The target is a Zn-ribbon-containing, possibly RNA-binding protein from Capnocytophaga, or possibly one domain of it.

Target sequence: MDGNTNTLSEVIQQIVKQNHLTYGLQKASLPELWNELMGKAIAKYTSSVELKGSTLYVHLTSPALSNELSYGKSKIIDNLNERLGEPLIQKLIFLN

Starting minibinder sequence: EEEEEEEERIRRLAEILDIAEDMLESPGEEGSGFLTPMFLRFLRIAKREFNIEDEEIRERIEDLIERLERAA

Predicted complex (target, then binder):
Amino acid sequence: MDGNTNTLSEVIQQIVKQNHLTYGLQKASLPELWNELMGKAIAKYTSSVELKGSTLYVHLTSPALSNELSYGKSKIIDNLNERLGEPLIQKLIFLN
Amino acid sequence: EEEEEEEERIRRLAEILDIAEDMLESPGEEGSGFLTPMFLRFLRIAKREFNIEDEEIRERIEDLIERLERAA
């Protein structure tokens, strides 16, 4: 009864009670997280990654890649949020 | 005019093929497997709609589809 609930509650409490500093650190980590998630081939075409509010802006140097990744935006968002540990990103915009 | 648009379409297709092949040939780069359905969708549309007459490009598309289906 107590072991599993206490462990989960402790993790959730630490994450939820953290201040704006946690957001800033997560925001700063997104360029590297993007490269790790998407792989070297796609990182080669990525010039910048920036979170503003809940919208992630990604500059891609390939319009063809931007068009194709647009079909997978929701999966990209889900995978990034999973690595972040919370649903920080709600929208993804590709810029060229 | 129409030939220039076709050439650009083929060039963009080749760029996506290059990216997909590079993803599959990067051992230890496992994070991008979730993109497989997206690339499969693109490749299947390209195979169906472009009626690719360049045999090398057609073979690249078919090889990529087969490899991505195995990875899925």
């Amino acid at each position: 009864m107590d072991g599993n609930t206490n462990t989960l509650s402790e993790v959730i409490q630490q994450i939820v009670k953290q201040n704006h500093l946690t957001y800033g650190l997560q925001k700063a980590s997104l360029p590297e997280l993007w490269n790790e998630l998407m792989g070297k081939a796609i990182a080669k075409y990525t010039s910048s990654v920036e979170l503003k509010g809940s919208t992630l802006y990604v500059h891609l140097t390939s319009p063809a890649l931007s068009n194709e990744l647009s079909y997978g935006k929701s999966k990209i968002i889900d995978n990034l949020n999973e690595r972040l540990g919370e649903p920080l990103i709600q929208k993804l915009i590709f810029l060229n | 005019e129409e030939e220039e648009e076709e050439e650009e379409r083929i060039r963009r297709l080749a760029e996506i093929l290059d990216i997909a092949e590079d993803m599959l040939e990067s051992p230890g780069e496992e994070g991008s497997g979730f993109l497989t359905p997206m690339f499969l969708r693109f490749l299947r549309i390209a195979k169906r709609e472009f009626n690719i007459e360049d045999e090398e490009i057609r073979e690249r598309i078919e090889d990529l589809i087969e490899r991505l289906e195995r990875a899925a």

All structures and changes in binding described here are computed predictions, and none has been confirmed by measurement.

## Step 1: I19E and R41L

Against the starting design, the variant with I19E and R41L is predicted to lose heavily on affinity. The binder's Ile19, in helix 1, originally packs against target Tyr45 and Leu65, while its Arg41, in helix 2, rests on target Tyr71. The variant cannot be placed reliably on the target. Putting a carboxylate against hydrophobic side chains is a plausible cause, but the loss of the arginine may also matter. Neither replacement is kept.

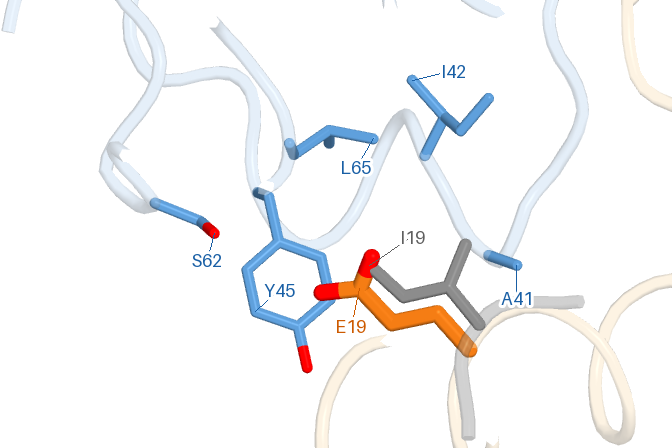
I19E is laid onto the earlier design's pose near target Tyr45 and Leu65, with the old side chain in gray, the new one in orange and target residues in blue. These views use one predicted model apiece and draw its polar contacts as dashes; some don't hold up in repeat predictions, and the text doesn't count them.

## Step 2: L35Y and P37N

Together, L35Y and P37N seem to diminish predicted affinity greatly. Both lie in binder helix 2, where Leu35 packs against target Met38 and Pro37 makes no lasting contact. No dependable model of the new complex emerges. Tyrosine may be too bulky for the leucine's place, or removing proline may alter the start of the helix. Both are discarded.

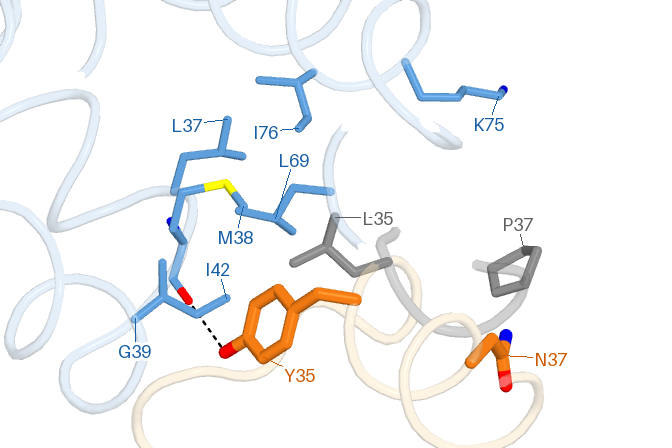
L35Y and P37N are shown with nearby target residues, including Met38, Ile42, Leu69 and Ile76.

## Step 3: M38L

Under M38L, predicted binding to the target is better. The binder's Met38, in helix 2, lies against target Glu68 and Leu69. Leucine retains these partners and adds Tyr71, although binder Ile16 loses contact with Glu68. The branched, less flexible side chain probably fits this stretch of target helix more snugly. This variant becomes the working design.

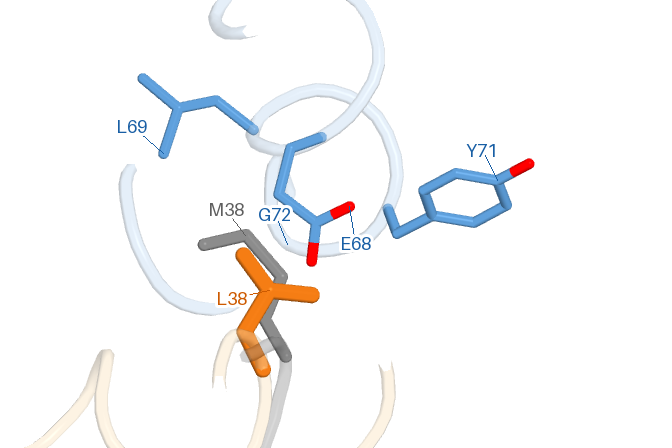
M38L is shown beside target Glu68, Leu69, Tyr71 and Gly72.

## Step 4: M23Q

With M23Q, computed affinity goes down. Met23, in binder helix 1, packs against target Ala41, whereas glutamine finds no stable partner. Binder Ile16 gains contact with target Leu65, but this does not make up the difference. The two side chains are similar in length, which suggests that methionine's nonpolar character is what counts. Met23 stays.

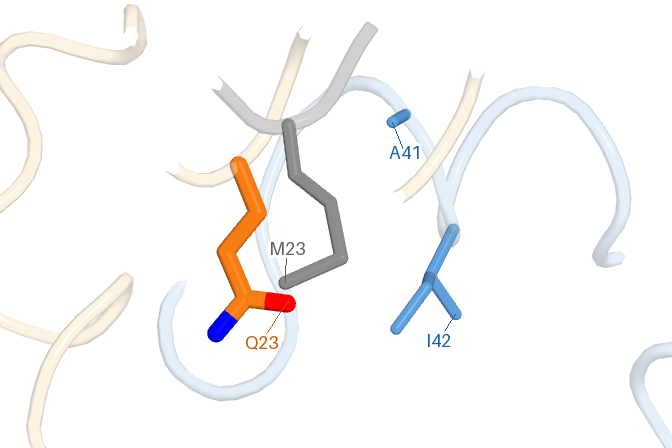
M23Q is shown near target Ala41 and Ile42.

## Step 5: R70A

R70A is predicted to be affinity-neutral. The position lies in binder helix 3, and neither arginine nor alanine engages the target, so little change is to be expected. The replacement is not carried forward.

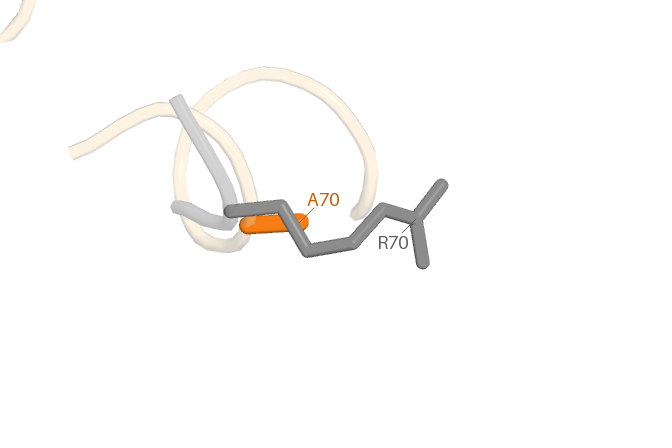
R70A is shown with no target residue close enough to be drawn.

## Step 6: P37D and I45K

Against the working design, the variant with P37D and I45K roughly ties on predicted affinity. Neither helix 2 position holds a steady contact with the target, before or after. Elsewhere, binder Ile16 meets target Glu68 and binder Ser26 meets Lys40, while Phe34 loses target Met38, Leu38 loses Glu68, and Glu29 approaches the like charge of target Glu36. These shifts may offset one another. Proline evidently is not essential at position 37, which casts more suspicion on the tyrosine of step 2. Neither replacement is adopted.

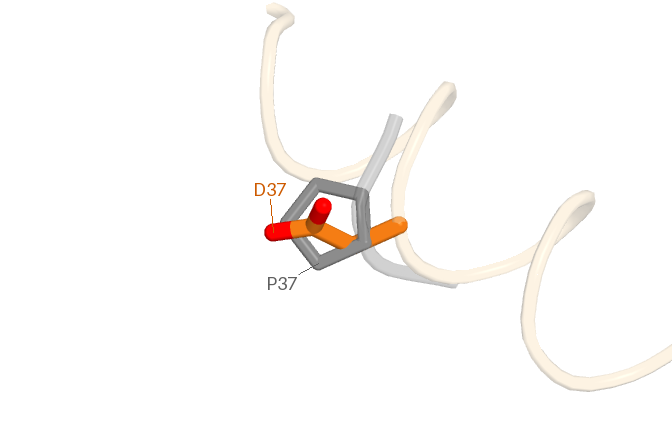
P37D is shown with no target residue within drawing range.

## Step 7: L35M

L35M appears to weaken modelled binding. In helix 2, methionine keeps the leucine's contact with target Met38 and also reaches Ile42, while binder Ile16 regains Glu68. The added contacts do not explain the loss. Taken with step 2, the result suggests that leucine's compact shape suits this site better than a longer or bulkier side chain. Leu35 is retained.

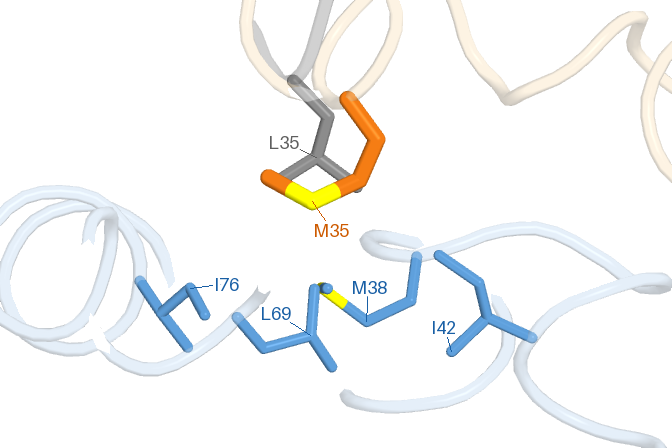
L35M is shown among target Met38, Ile42, Leu69 and Ile76.

## Step 8: F34R

Under F34R, binding is predicted to be far worse. Phe34, early in binder helix 2, nestles among target Leu37, Met38, Lys75, Ile76 and Asn79. With arginine there, the binding arrangement becomes uncertain. The likely reason is that a flat, nonpolar ring gives way to a positive charge in a largely hydrophobic site already bordered by lysine. Phe34 stays.

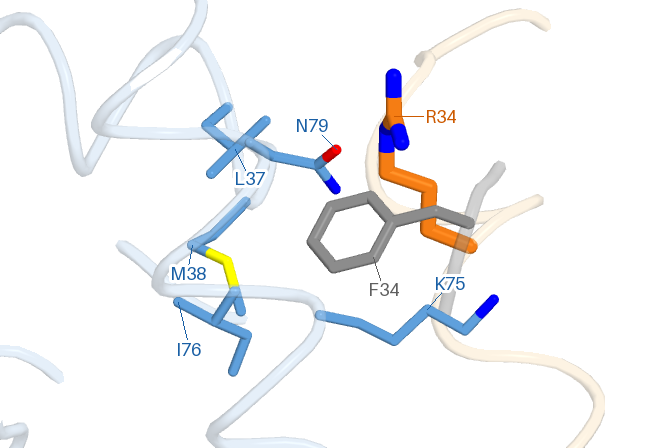
F34R is shown with target Leu37, Met38, Lys75, Ile76 and Asn79.

## Step 9: F42M

With F42M, predicted affinity falls. Both side chains pack from helix 2 against target Glu68, and the variant even gains a salt bridge between binder Glu30 and target Arg83. The contacts thus leave the decline unexplained, though a rigid ring may cover the glutamate's carbon chain better than methionine does. The replacement is dropped.

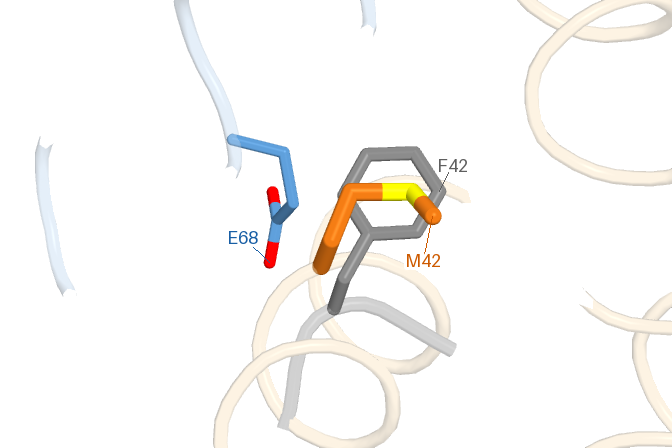
F42M is shown next to target Glu68.

## Step 10: E15S and M23Q

The pairing of E15S and M23Q is computed to be strongly affinity-reducing. In binder helix 1, Glu15 hydrogen-bonds to target Ser62, which the shorter serine only grazes. Gln23 here keeps the methionine's contact with Ala41 and adds a hydrogen bond to the backbone of target Met38. The decline exceeds that for M23Q alone, suggesting that the Glu15 hydrogen bond has value. Neither replacement is kept.

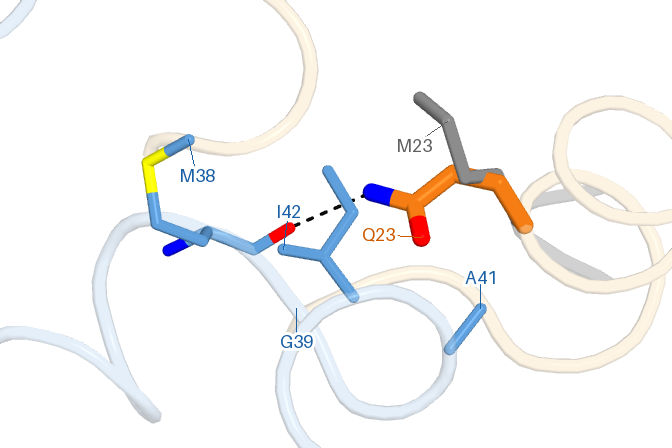
M23Q is shown with target Met38, Gly39, Ala41 and Ile42.

## Step 11: R12K and F39M

Compared with the working design, the variant with R12K and F39M loses by a wide margin on predicted affinity. Arg12, in binder helix 1, packs against target Ala64, and Phe39, in helix 2, only brushes Leu65 and Glu68. The variant yields no trustworthy bound structure. Such modest contacts hardly account for this. Phe39 might help hold the binder's helices together, but the two effects cannot be separated, and both replacements are set aside.

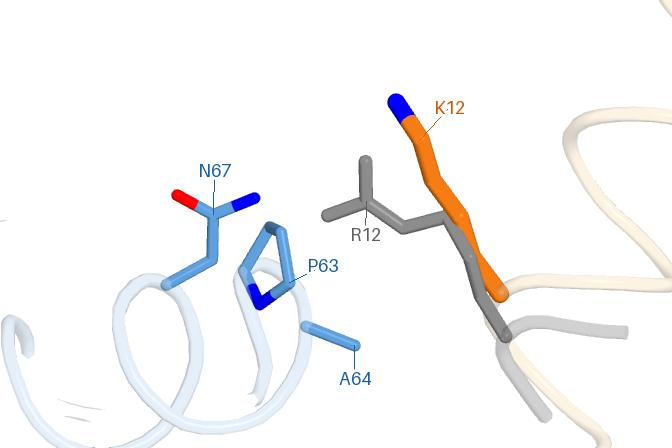
R12K is shown near target Pro63, Ala64 and Asn67.

## Step 12: R12A and E29D

R12A and E29D together seem to enhance predicted affinity. Alanine gives up most of Arg12's contact with target Ala64. In the binder loop between helices 1 and 2, Glu29 makes only glancing contact with Lys40 in the working design, whereas Asp29 packs against Gly39 and hydrogen-bonds to the Lys40 backbone. Binder Ser32, Leu38 and Phe39 also gain contacts with target Met38, Gly72 and Glu68, respectively.

The shorter acid may draw the loop closer, although neither replacement can be credited alone. Arginine proves dispensable here, which points tentatively to F39M as the difficulty in step 11. Both new residues enter the working design.

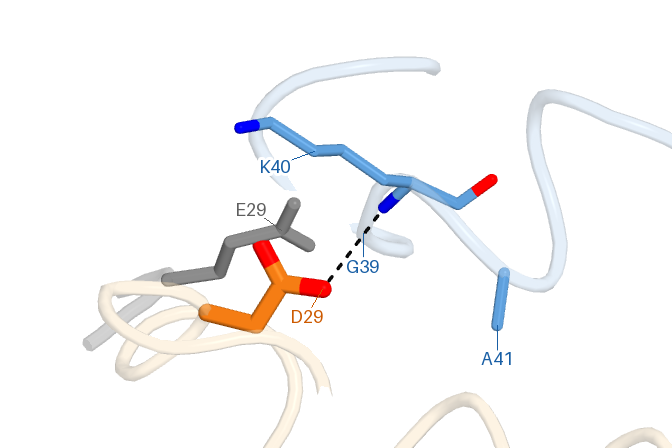
E29D is shown beside target Gly39, Lys40 and Ala41.

## Step 13: I16L

Under I16L, modelled binding is essentially unaffected. Ile16 packs from binder helix 1 against target Ala64, and leucine does the same while also touching Glu68. The site appears to accept either isomer, with no clear reward for the extra contact. The working design keeps isoleucine.

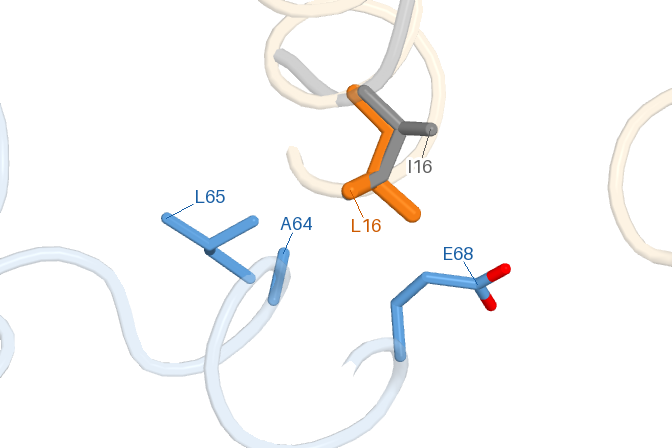
I16L is shown with target Ala64, Leu65 and Glu68.

## Step 14: M23Q

When M23Q is made in the current working design, computed affinity drops sharply. Glutamine preserves the packing against target Ala41 and hydrogen-bonds to the backbone of target Met38. However, binder Asp22 loses Ala41, Ser32 loses target Met38, and Leu38 loses Gly72. A polar amide may unsettle the surrounding fit by more than its hydrogen bond repays. Met23 remains.

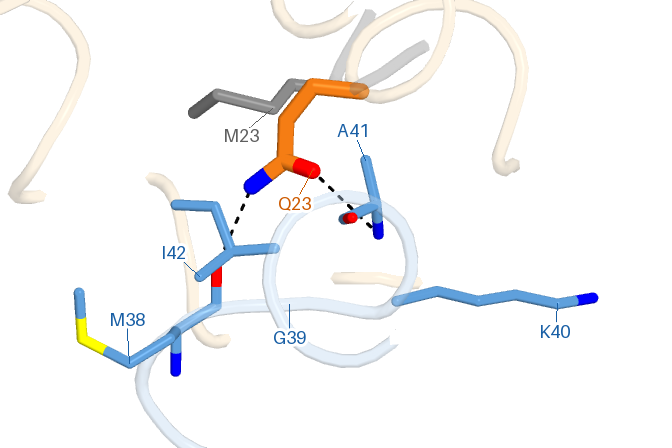
M23Q is shown against the target segment from Met38 to Ile42.

## Step 15: M23Q and L43F

The combination of M23Q and L43F is predicted to reduce affinity severely. Binder Met23 packs against target Ala41, while Leu43, in helix 2, has no regular target partner. The variant's position on the target cannot be modelled with confidence. Since M23Q alone already brings a large predicted loss, little can be learned about Phe43. Both are discarded.

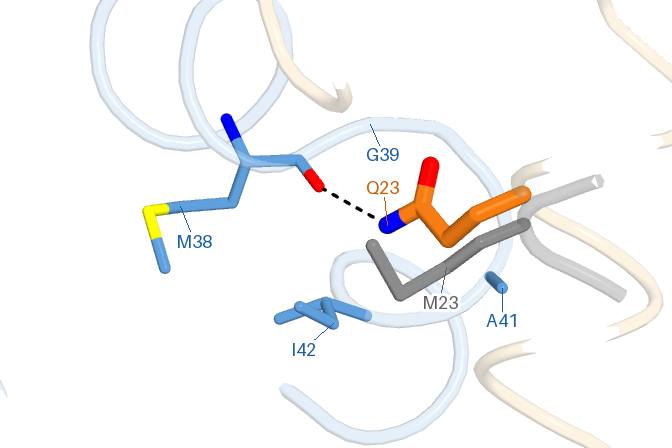
M23Q is shown near target Met38, Gly39, Ala41 and Ile42.

## Step 16: D18T and S26I

Against the working design, the variant with D18T and S26I wins on predicted affinity. Position 18, in binder helix 1, makes no sustained contact as either aspartate or threonine. In the binder loop, Ser26 is likewise unengaged, but isoleucine packs against target Lys40 and Ala41. Binder Asp29 also gains a hydrogen bond to the Ala41 backbone.

Isoleucine can cover alanine's methyl group and lysine's carbon chain, and may thereby steady the loop. This is the more visible explanation, but D18T may contribute too. Both are carried forward.

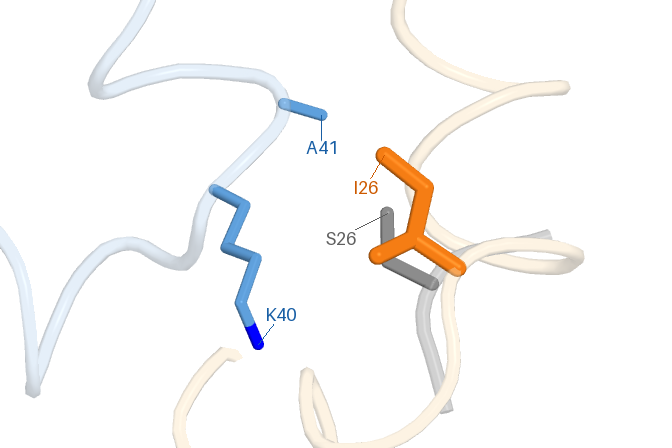
S26I is shown beside target Lys40 and Ala41.

## Step 17: E15S and G31M

E15S with G31M appears to diminish predicted affinity greatly. Serine again forfeits Glu15's hydrogen bond, only skimming target Ser62 and Ala64. In the binder loop, Gly31 lies lightly against target Leu37 and Arg83, and methionine instead brushes target Met38. Binder Leu35 gains Ile42, but Ser32 loses target Met38, Phe34 loses Asn79, and Leu38 loses Gly72. The missing hydrogen bond, the loss of glycine's backbone freedom, or both could be responsible. The working design is unchanged.

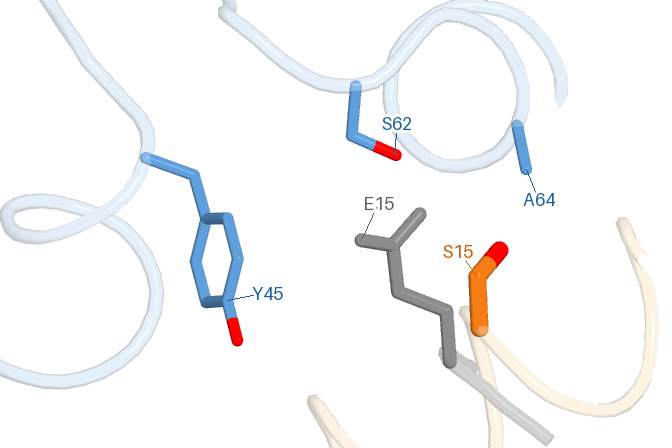
E15S is shown with target Tyr45, Ser62 and Ala64.

## Step 18: M23Q

Under M23Q, predicted binding is far worse than in the working design. Binder Met23 now touches target Ala41 and Ile42 only lightly, whereas glutamine packs against Ala41 and hydrogen-bonds to the backbone of target Met38. Yet binder Asp29 loses its bond to the Ala41 backbone, and Phe39 loses Glu68. Glutamine is disfavored whether or not it forms a hydrogen bond, so methionine probably provides nonpolar support for the neighboring structure. It is retained.

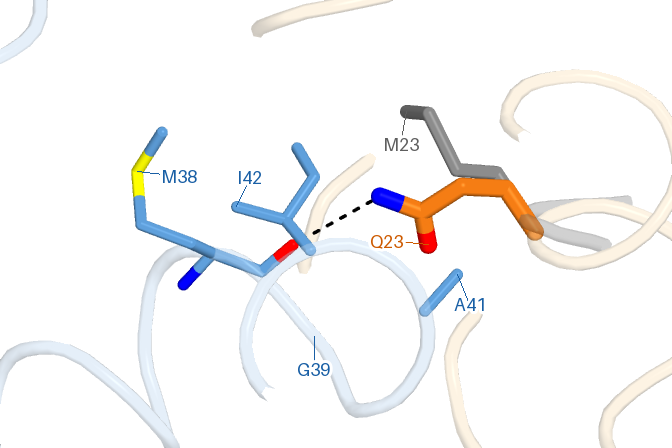
M23Q is shown alongside target Met38, Gly39, Ala41 and Ile42.

## What the target wants from a binder

The best design is that of step 16, carrying R12A, D18T, S26I, E29D and M38L. It is predicted to bind far better than the starting design, and its interface is modelled with confidence.

Final sequence: EEEEEEEERIRALAEILTIAEDMLEIPGDEGSGFLTPLFLRFLRIAKREFNIEDEEIRERIEDLIERLERAA

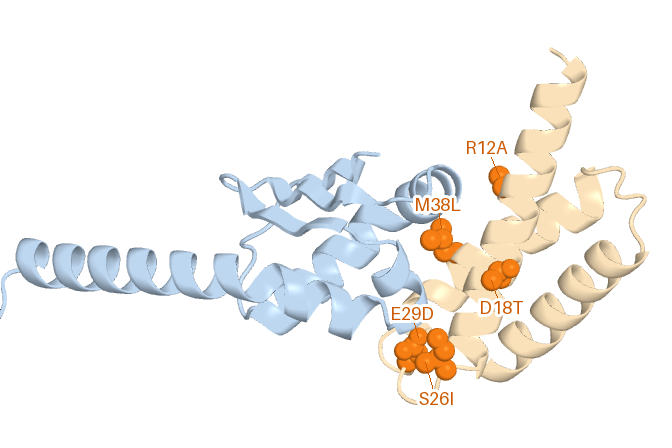
The final complex is shown with the target in pale blue, the binder in pale orange and the side chains that differ from the start as orange spheres.

In binder helix 2, the predictions favor nonpolar side chains of particular shapes. These are Phe34 in the site lined by target Leu37, Met38 and Ile76, Leu35 against target Met38, Leu38 along Glu68, Leu69, Tyr71 and Gly72, and Phe42 over Glu68. Phe39 against Glu68 and Arg41 against Tyr71 also seem worth keeping, though neither is tested alone.

In helix 1, they favor isoleucine or leucine at position 16 against target Ala64, and methionine at 23. Less directly, they support a hydrophobic residue at 19 against Tyr45 and Leu65, and a glutamate at 15, long enough to hydrogen-bond to Ser62. In the loop, the favored design uses Ile26 to cover target Lys40 and Ala41, and Asp29 to bond with their backbone. Binder positions 12, 18, 37, 45 and 70 appear more permissive.

The predictions argue against arginine at 34, glutamine at 23, and methionine at 35 or 42. With less certainty, they also disfavor serine at 15, glutamate at 19, tyrosine at 35, and methionine at 31 or 39. An added contact or hydrogen bond is not enough in these models, and seems to help only when the surrounding fit is largely preserved.